# Single edits to a minibinder against an archaeal Roadblock/LAMTOR2 protein

The target is a Roadblock/LAMTOR2 domain-containing protein from Archaea.

Target sequence: MRWYLFVSIPSYNKFINLAYISSMMANNSNYKEICNKILMLSPKIRYAGIINRFGKTIAGSMRSDVRPLFKPEEARDEFFLTAVKESMRERFYNSLGKCSFTLTVHEKVDLISFLHDKYIVYISVDKGLAYDDVGRIVKEANMLLASD

Starting binder: DFDDFFASDSAESRRQMARVIARMIPDVDDPEVKRELPALLKDVKGGKLSVQEAFDAMQEIRRRAFDDDDDDDDEDVV

The two are predicted to dock like this:
């Protein structure tokens, strides 16, 4: 989308209007850029997604060499269940404090999820990520979301 | 257990489901979801739906609301 502003060379008025529309669309897709930056935090990251509290994907990016482990409907169901689980945890915050993140360790993949504001950040990683790197990834992903 | 919660149908389980639904409403931007969840919450609080029925209704709302998002499937991957 954004690169169309430089490839298509219309009149100044048309170009200014396209840049305005692209800026509005870029603000709506700001989360896609954040997902791309999260992928850069480690070569082990397979997927980074930003999901609302009802399980809808707001933005998501997958590393180009990755084959998905889920069918699309399975991924959507997983995201919905993740959102429900986050809401259920809030009853325990008076006892435990807020949850910083969840790490779920599977035979084929590790899953990192955490709340940021009104969104859930969902990150899948290849096996072999050092657990010290999980905390760093969560911290840096939070900083990326806070700077925008 | 998460599976046990949805399989059980007690006053406590219904109250917890109501809390879950109530928590989602302010954080969801989808106008269709924001319109439908309050009615679902009312039915759960009123005892008209079991926990499983409420969960199924939420998934139906999700399917209808997100059918208009026939977008790139690469956004819904793992």
């Amino acid at each position: 989308m954004r690169w169309y502003l430089f490839v298509s060379i219309p009149s100044y008025n048309k170009f200014i209007n396209l840049a305005y529309i692209s800026s509005m669309m870029a603000n709506n897709s700001n989360y896609k850029e954040i997902c791309n930056k999260i992928l850069m935090l480690s070569p082990k990251i397979r997927y980074a997604g930003i999901i609302n509290r009802f399980g809808k994907t707001i933005a998501g990016s997958m590393r180009s060499d990755v084959r998905p482990l889920f069918k699309p409907e399975e991924a959507r169901d997983e995201f919905f269940l993740t959102a429900v689980k986050e809401s259920m945890r809030e009853r325990f915050y008076n006892s435990l404090g807020k949850c910083s993140f969840t790490l779920t360790v599977h035979e084929k993949v590790d899953l990192i999820s955490f709340l940021h504001d009104k969104y859930i950040v969902y990150i899948s990683v290849d096996k072999g990520l050092a657990y010290d790197d999980v905390g760093r990834i969560v911290k840096e992903a939070n900083m990326l979301l806070a700077s925008d | 257990d998460f599976d046990d919660f949805f399989a059980s149908d007690s006053a406590e389980s219904r109250r917890q489901m109501a809390r879950v639904i109530a928590r989602m409403i302010p954080d969801v931007d989808d106008p269709e979801v924001k319109r439908e969840l309050p009615a679902l919450l009312k039915d759960v609080k009123g005892g008209k739906l079991s926990v499983q029925e409420a969960f199924d209704a939420m998934q139906e709302i999700r399917r209808r609301a997100f059918d208009d998002d026939d977008d790139d499937d690469d956004e819904d991957v793992v």

All structures and outcomes here are computed rather than measured, so every statement about binding is a prediction.

## F5→W

The first candidate enlarges F5, which lies in the binder's first helix and rests on target M88. Predicted affinity is essentially unchanged, and the starting design remains the baseline. Tryptophan keeps M88 and also reaches target V84, so this hydrophobic patch seems to accept a larger ring without rewarding it.

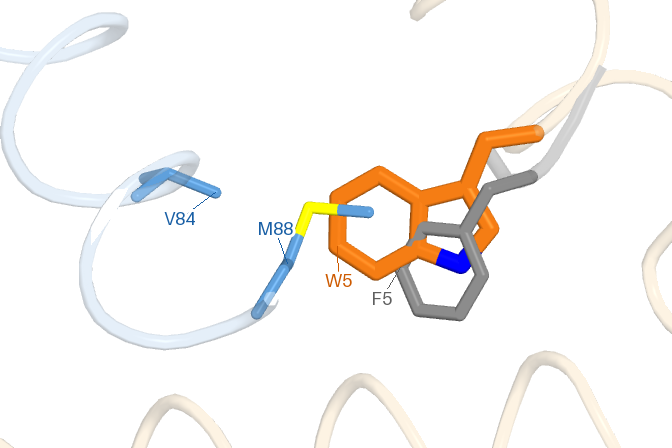
F5→W beside target V84 and M88, with the old side chain gray, the new one orange and target residues blue. The close-ups each come from a single predicted structure, whose polar contacts are dashed; a bond that most other predictions lack is treated as absent in the text.

## R23→L

Binder R23, in helix 2, lies against target S87 and forms a salt bridge with E90, although it is also near the like-charged R53. With leucine, the modelled interaction gets weaker, and the edit is dropped. No reliable pose emerges, but losing the salt bridge plausibly costs more than relieving the repulsion returns.

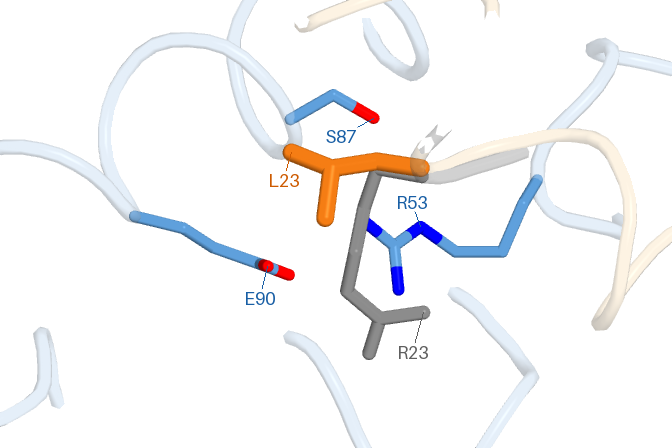
R23→L with target R53, S87 and E90.

## F66→M

This edit replaces the binder's F66, a helix 4 ring lying against target K56. Predicted affinity falls, so phenylalanine stays. The complex is too uncertain to assign new contacts; a flexible methionine may cover the lysine's aliphatic stem less well than a flat ring does.

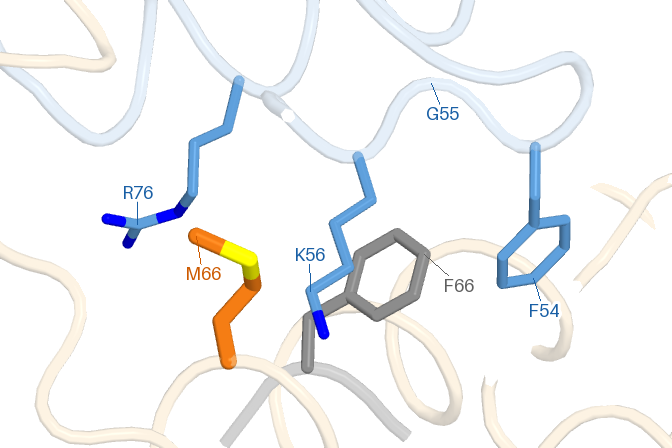
F66→M with target F54, G55, K56 and R76.

## E75→D

In the binder's acidic tail, E75 makes a backbone hydrogen bond to target Y47. Shortening it leaves the modelled interaction about as strong as before, and the baseline stands. Aspartate keeps that bond, touches target T57 and pairs with K32, but these additions bring no evident benefit, perhaps because the tail is mobile.

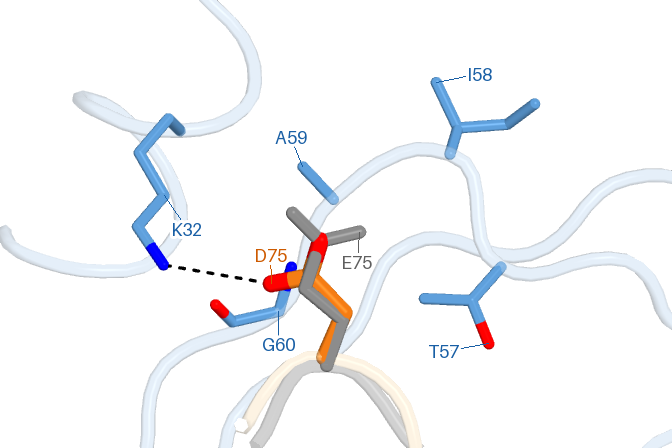
E75→D with target K32, T57, I58, A59 and G60.

## I61→T

I61, in helix 4, is one of several hydrophobic binder residues around target F54. Threonine lowers predicted affinity and is not kept. It makes no lasting target contact, and new contacts from binder M24 and R62 do not compensate. A smaller, polar side chain probably leaves the F54 ring less well enclosed.

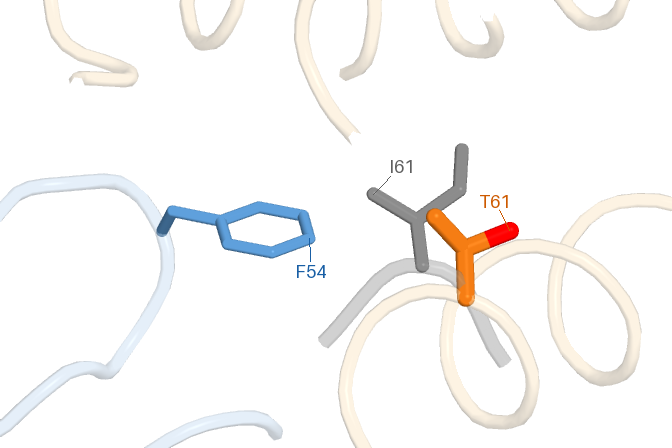
I61→T with target F54.

## V28→Y

Binder V28 meets target F54 from the loop after helix 2. The modelled interaction weakens with tyrosine, and valine is retained. Y28 has no steady partner on the target, while binder I61 loses F54, V20 loses M88 and D27 loses K118. Despite a few gains elsewhere, the bulky ring appears to unsettle the fit.

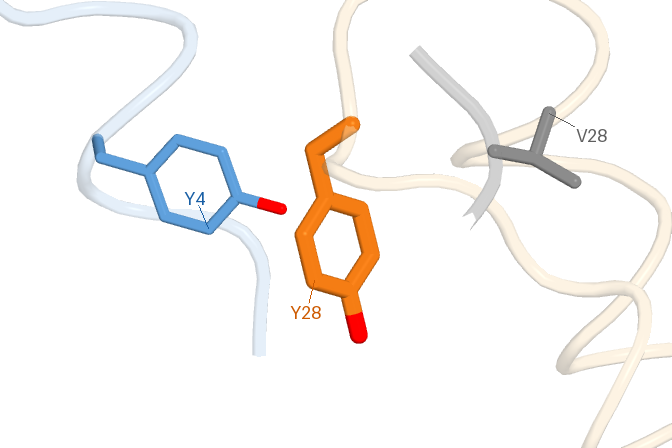
V28→Y with target Y4, the old binder superimposed on the new pose.

## V78→A

The binder's C-terminal V78 sits against target F70, F79 and Y122 and shares a backbone hydrogen bond with L69. Trimming it to alanine makes predicted affinity fall, so the baseline is unchanged. A78 still touches F70 and its backbone bonds to target R46 instead, but the other two rings are lost. One methyl group is probably too little to fill this aromatic site.

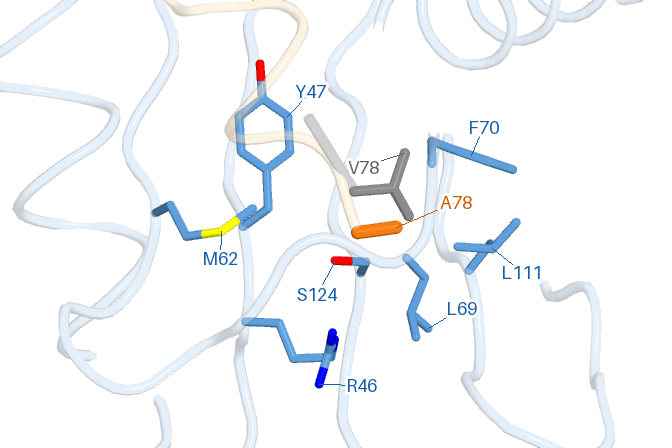
V78→A with target R46, Y47, M62, L69, F70, L111 and S124.

## R62→H

R62, in binder helix 4, contacts target F54, R76 and F80. It forms a salt bridge with D77, yet holds its positive charge close to R76. With histidine, predicted affinity rises sharply, and this candidate becomes the baseline.

H62 retains the contacts with F54, R76 and F80, and adds packing and a hydrogen bond to the backbone of target G55. Binder R63 takes over the salt bridge with D77, M24 reaches F80 and F55 reaches V84, although the I61 contact with F54 and the D27 contact with K118 disappear. A compact, polar and largely uncharged ring probably suits this site beside R76. The G55 bond is unlikely to be the whole explanation, since arginine also makes it in the weaker I61→T and V28→Y candidates.

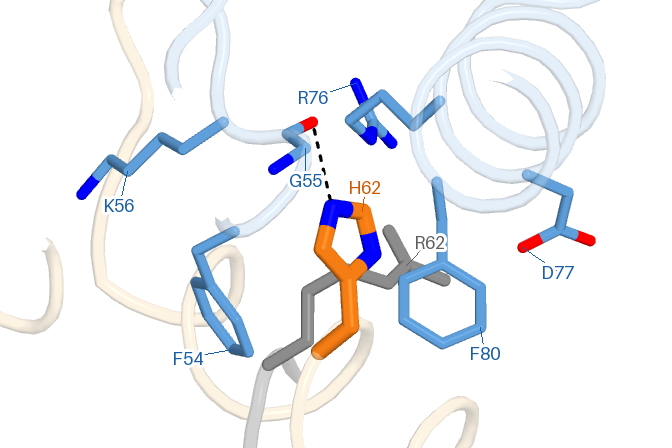
R62→H with target F54, G55, K56, R76, D77 and F80.

## L37→F

On the new baseline, L37 of binder helix 3 touches target F54. Phenylalanine makes little difference to predicted affinity and is not adopted. It meets the same partner, which suggests that either hydrophobic side chain serves on this side of F54.

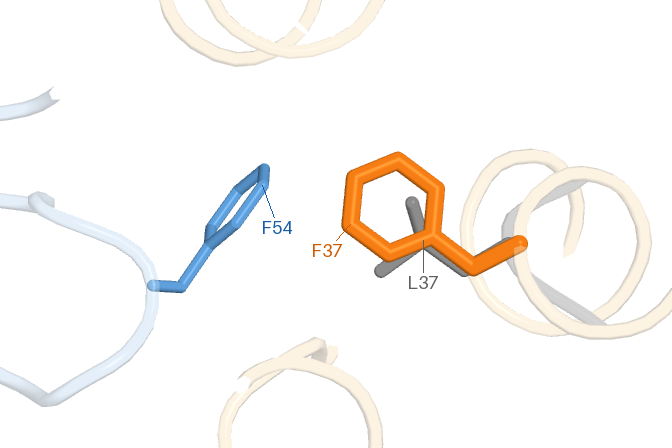
L37→F with target F54.

## E12→Q

This edit removes the charge from binder E12, a helix 2 residue that packs against target R91 and forms a salt bridge with it. The modelled interaction holds level, and glutamate stays. Q12 only grazes R91, and three other helix 2 contacts lapse, so the salt bridge seems dispensable, possibly because it is exposed to water.

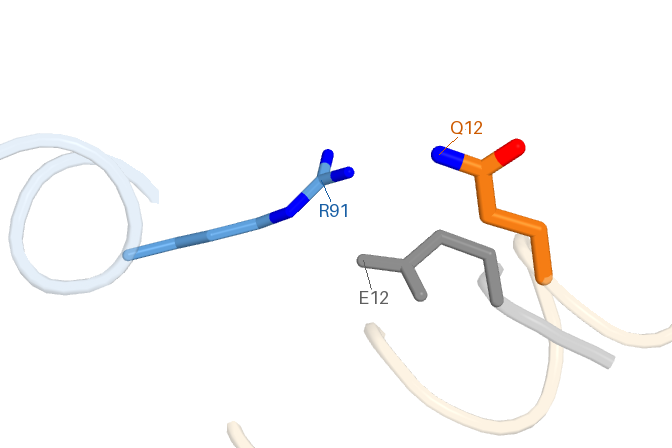
E12→Q with target R91.

## R19→M

Binder R19, also in helix 2, makes only glancing contact with target S87, E90 and R91. Predicted affinity hardly moves with methionine, leaving the baseline in place. M19 finds no stable partner, as might be expected at the edge of the interface.

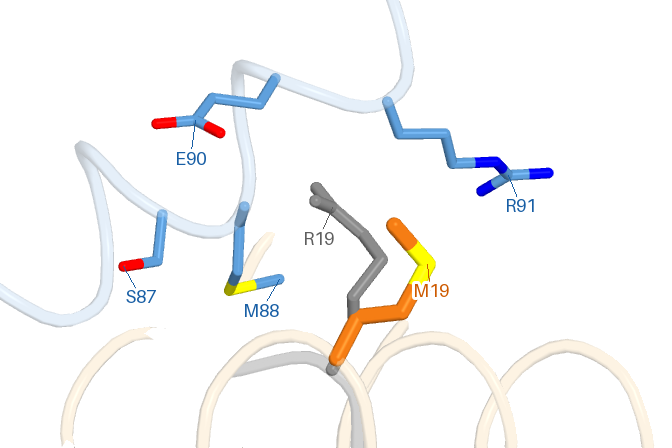
R19→M with target S87, M88, E90 and R91.

## R19→S

Here the same lightly engaged arginine gives way to a small polar residue. There is no appreciable change in the modelled interaction, and the edit is set aside. S19 just brushes target S87. Binder V20 and R23 gain hydrogen bonds to S87 while Q16 loses its hold on M88, and these shifts may offset one another.

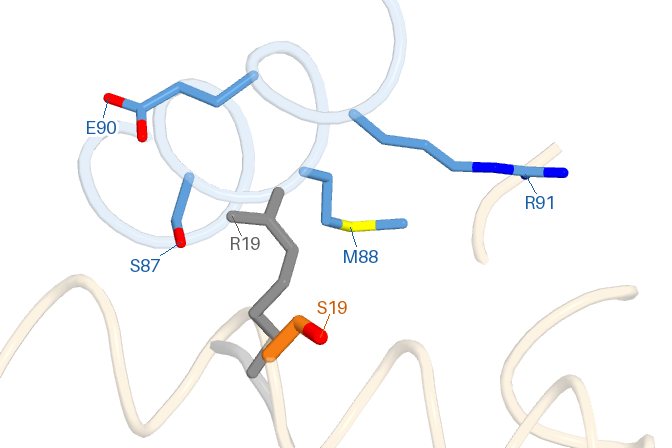
R19→S with target S87, M88, E90 and R91.

## H62→I

The binder's H62 lies among target F54, G55, R76 and F80 and hydrogen-bonds to the G55 backbone. Isoleucine causes a large fall in predicted affinity, so histidine is kept. No dependable pose is available to explain it, but isoleucine has neither a flat ring nor a hydrogen-bonding group. Simply avoiding a positive charge here appears insufficient.

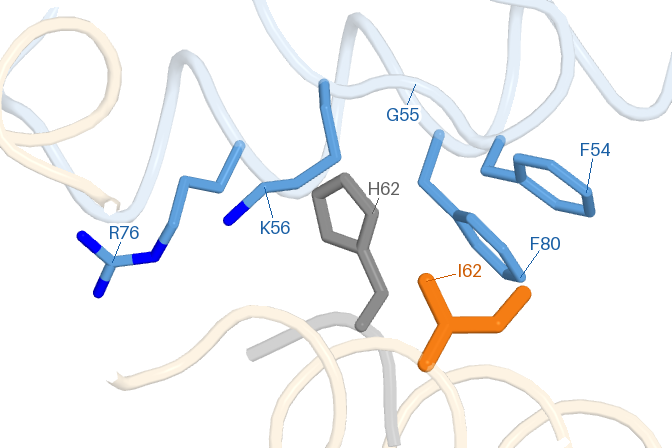
H62→I with target F54, G55, K56, R76 and F80.

## V77→L

V77, in the binder's tail, touches target Y47, M62 and P68. Leucine leaves predicted affinity about where it was and is not carried forward. It keeps M62 and P68 but loses Y47, so the site seems tolerant of a modest change in aliphatic shape.

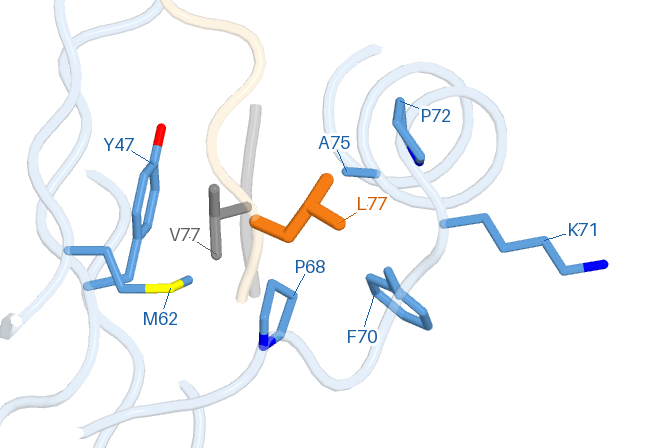
V77→L with target Y47, M62, P68, F70, K71, P72 and A75.

## H62→F

This candidate exchanges the binder's imidazole, with its bond to target G55 and its packing on F54, R76 and F80, for a nonpolar ring. The modelled interaction gets much weaker, and H62 remains. F62 still meets F54 and F80 but loses G55 and R76, and binder Q16 and V20 lose contacts too. Taken with arginine and isoleucine, this suggests that the site needs histidine's combination of compact shape and polarity.

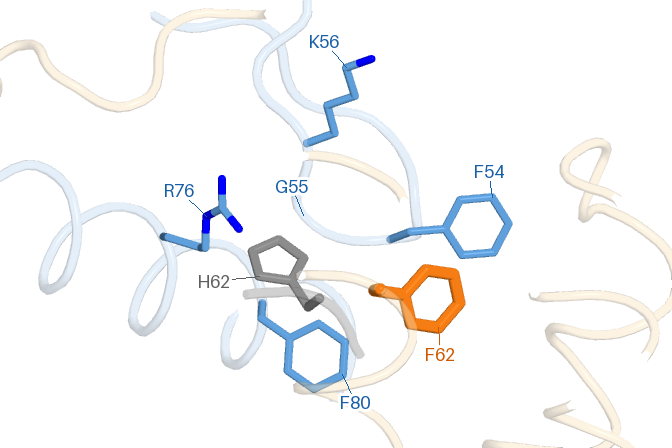
H62→F with target F54, G55, K56, R76 and F80.

## R19→L

A branched hydrophobic residue now replaces binder R19, which skims target S87, E90 and R91. Predicted affinity stays much the same, as does the baseline. L19 scarcely reaches S87. With methionine, serine and leucine all performing like arginine, this side chain probably contributes little.

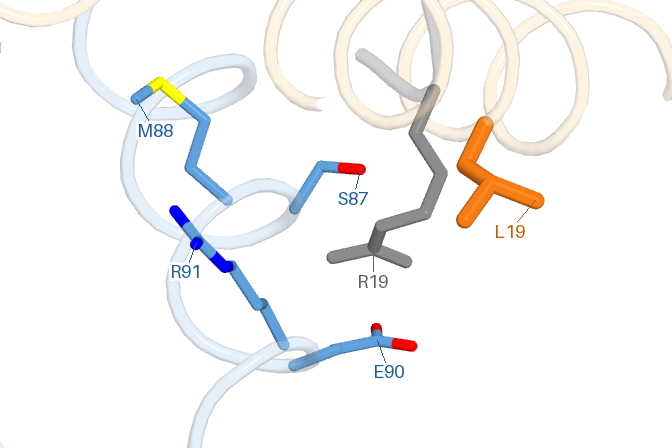
R19→L with target S87, M88, E90 and R91.

## Q16→T

In the baseline, Q16 of binder helix 2 packs against target M88 and R91 and hydrogen-bonds to the M88 backbone. Threonine makes the modelled interaction stronger, and the edit is adopted. T16 keeps only the packing on M88, while binder F5 gains R91 and the distant V78 gains S124. The shorter side chain may let R91 settle against F5, although the contacts do not establish the cause.

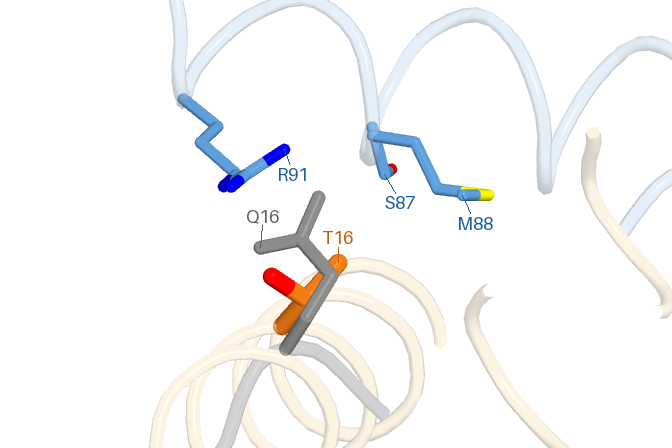
Q16→T with target S87, M88 and R91.

## The resulting design: Q16→T/R62→H

The best design carries Q16→T/R62→H. Its interface is modelled with confidence and its predicted affinity is far above that of the starting binder, with the larger step coming from R62→H.

Final binder: DFDDFFASDSAESRRTMARVIARMIPDVDDPEVKRELPALLKDVKGGKLSVQEAFDAMQEIHRRAFDDDDDDDDEDVV

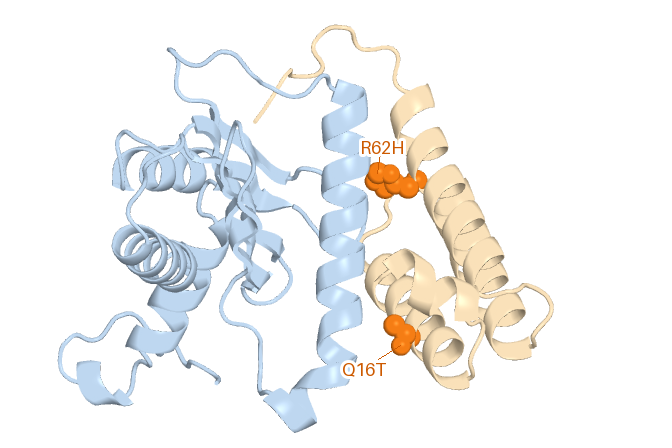
The final complex, with the target pale blue, the binder pale orange and the side chains of Q16→T/R62→H as orange spheres.

## What the target asks of a binder

The predictions favor hydrophobic cover for target F54 and for the helical face bearing F80, V84 and M88. Binder M24, V28, V33 and L37 gather around F54, while F2, F5, F6, V20, F55 and M58 cover the helix. Larger rings are tolerated at binder positions 5 and 37 without gain, whereas tyrosine at 28 and threonine at 61 are best avoided.

The clearest preference is for histidine at binder position 62, among target F54, R76 and F80; arginine, isoleucine and phenylalanine all give much lower predicted affinity. Its G55 hydrogen bond is not evident in the final model, so overall fit may matter more than that one bond. Nearby, the models prefer phenylalanine to methionine at binder position 66, against target K56.

In binder helix 2, the predictions favor the short threonine at 16, against target M88, and arginine over leucine at 23, where it pairs with E90. At the C terminus they favor valine over alanine at 78, among target F70, F79 and Y122. Binder positions 12, 19, 75 and 77 accept the edits tried with little computed effect, so an added or lost contact is not by itself a guide to a better design.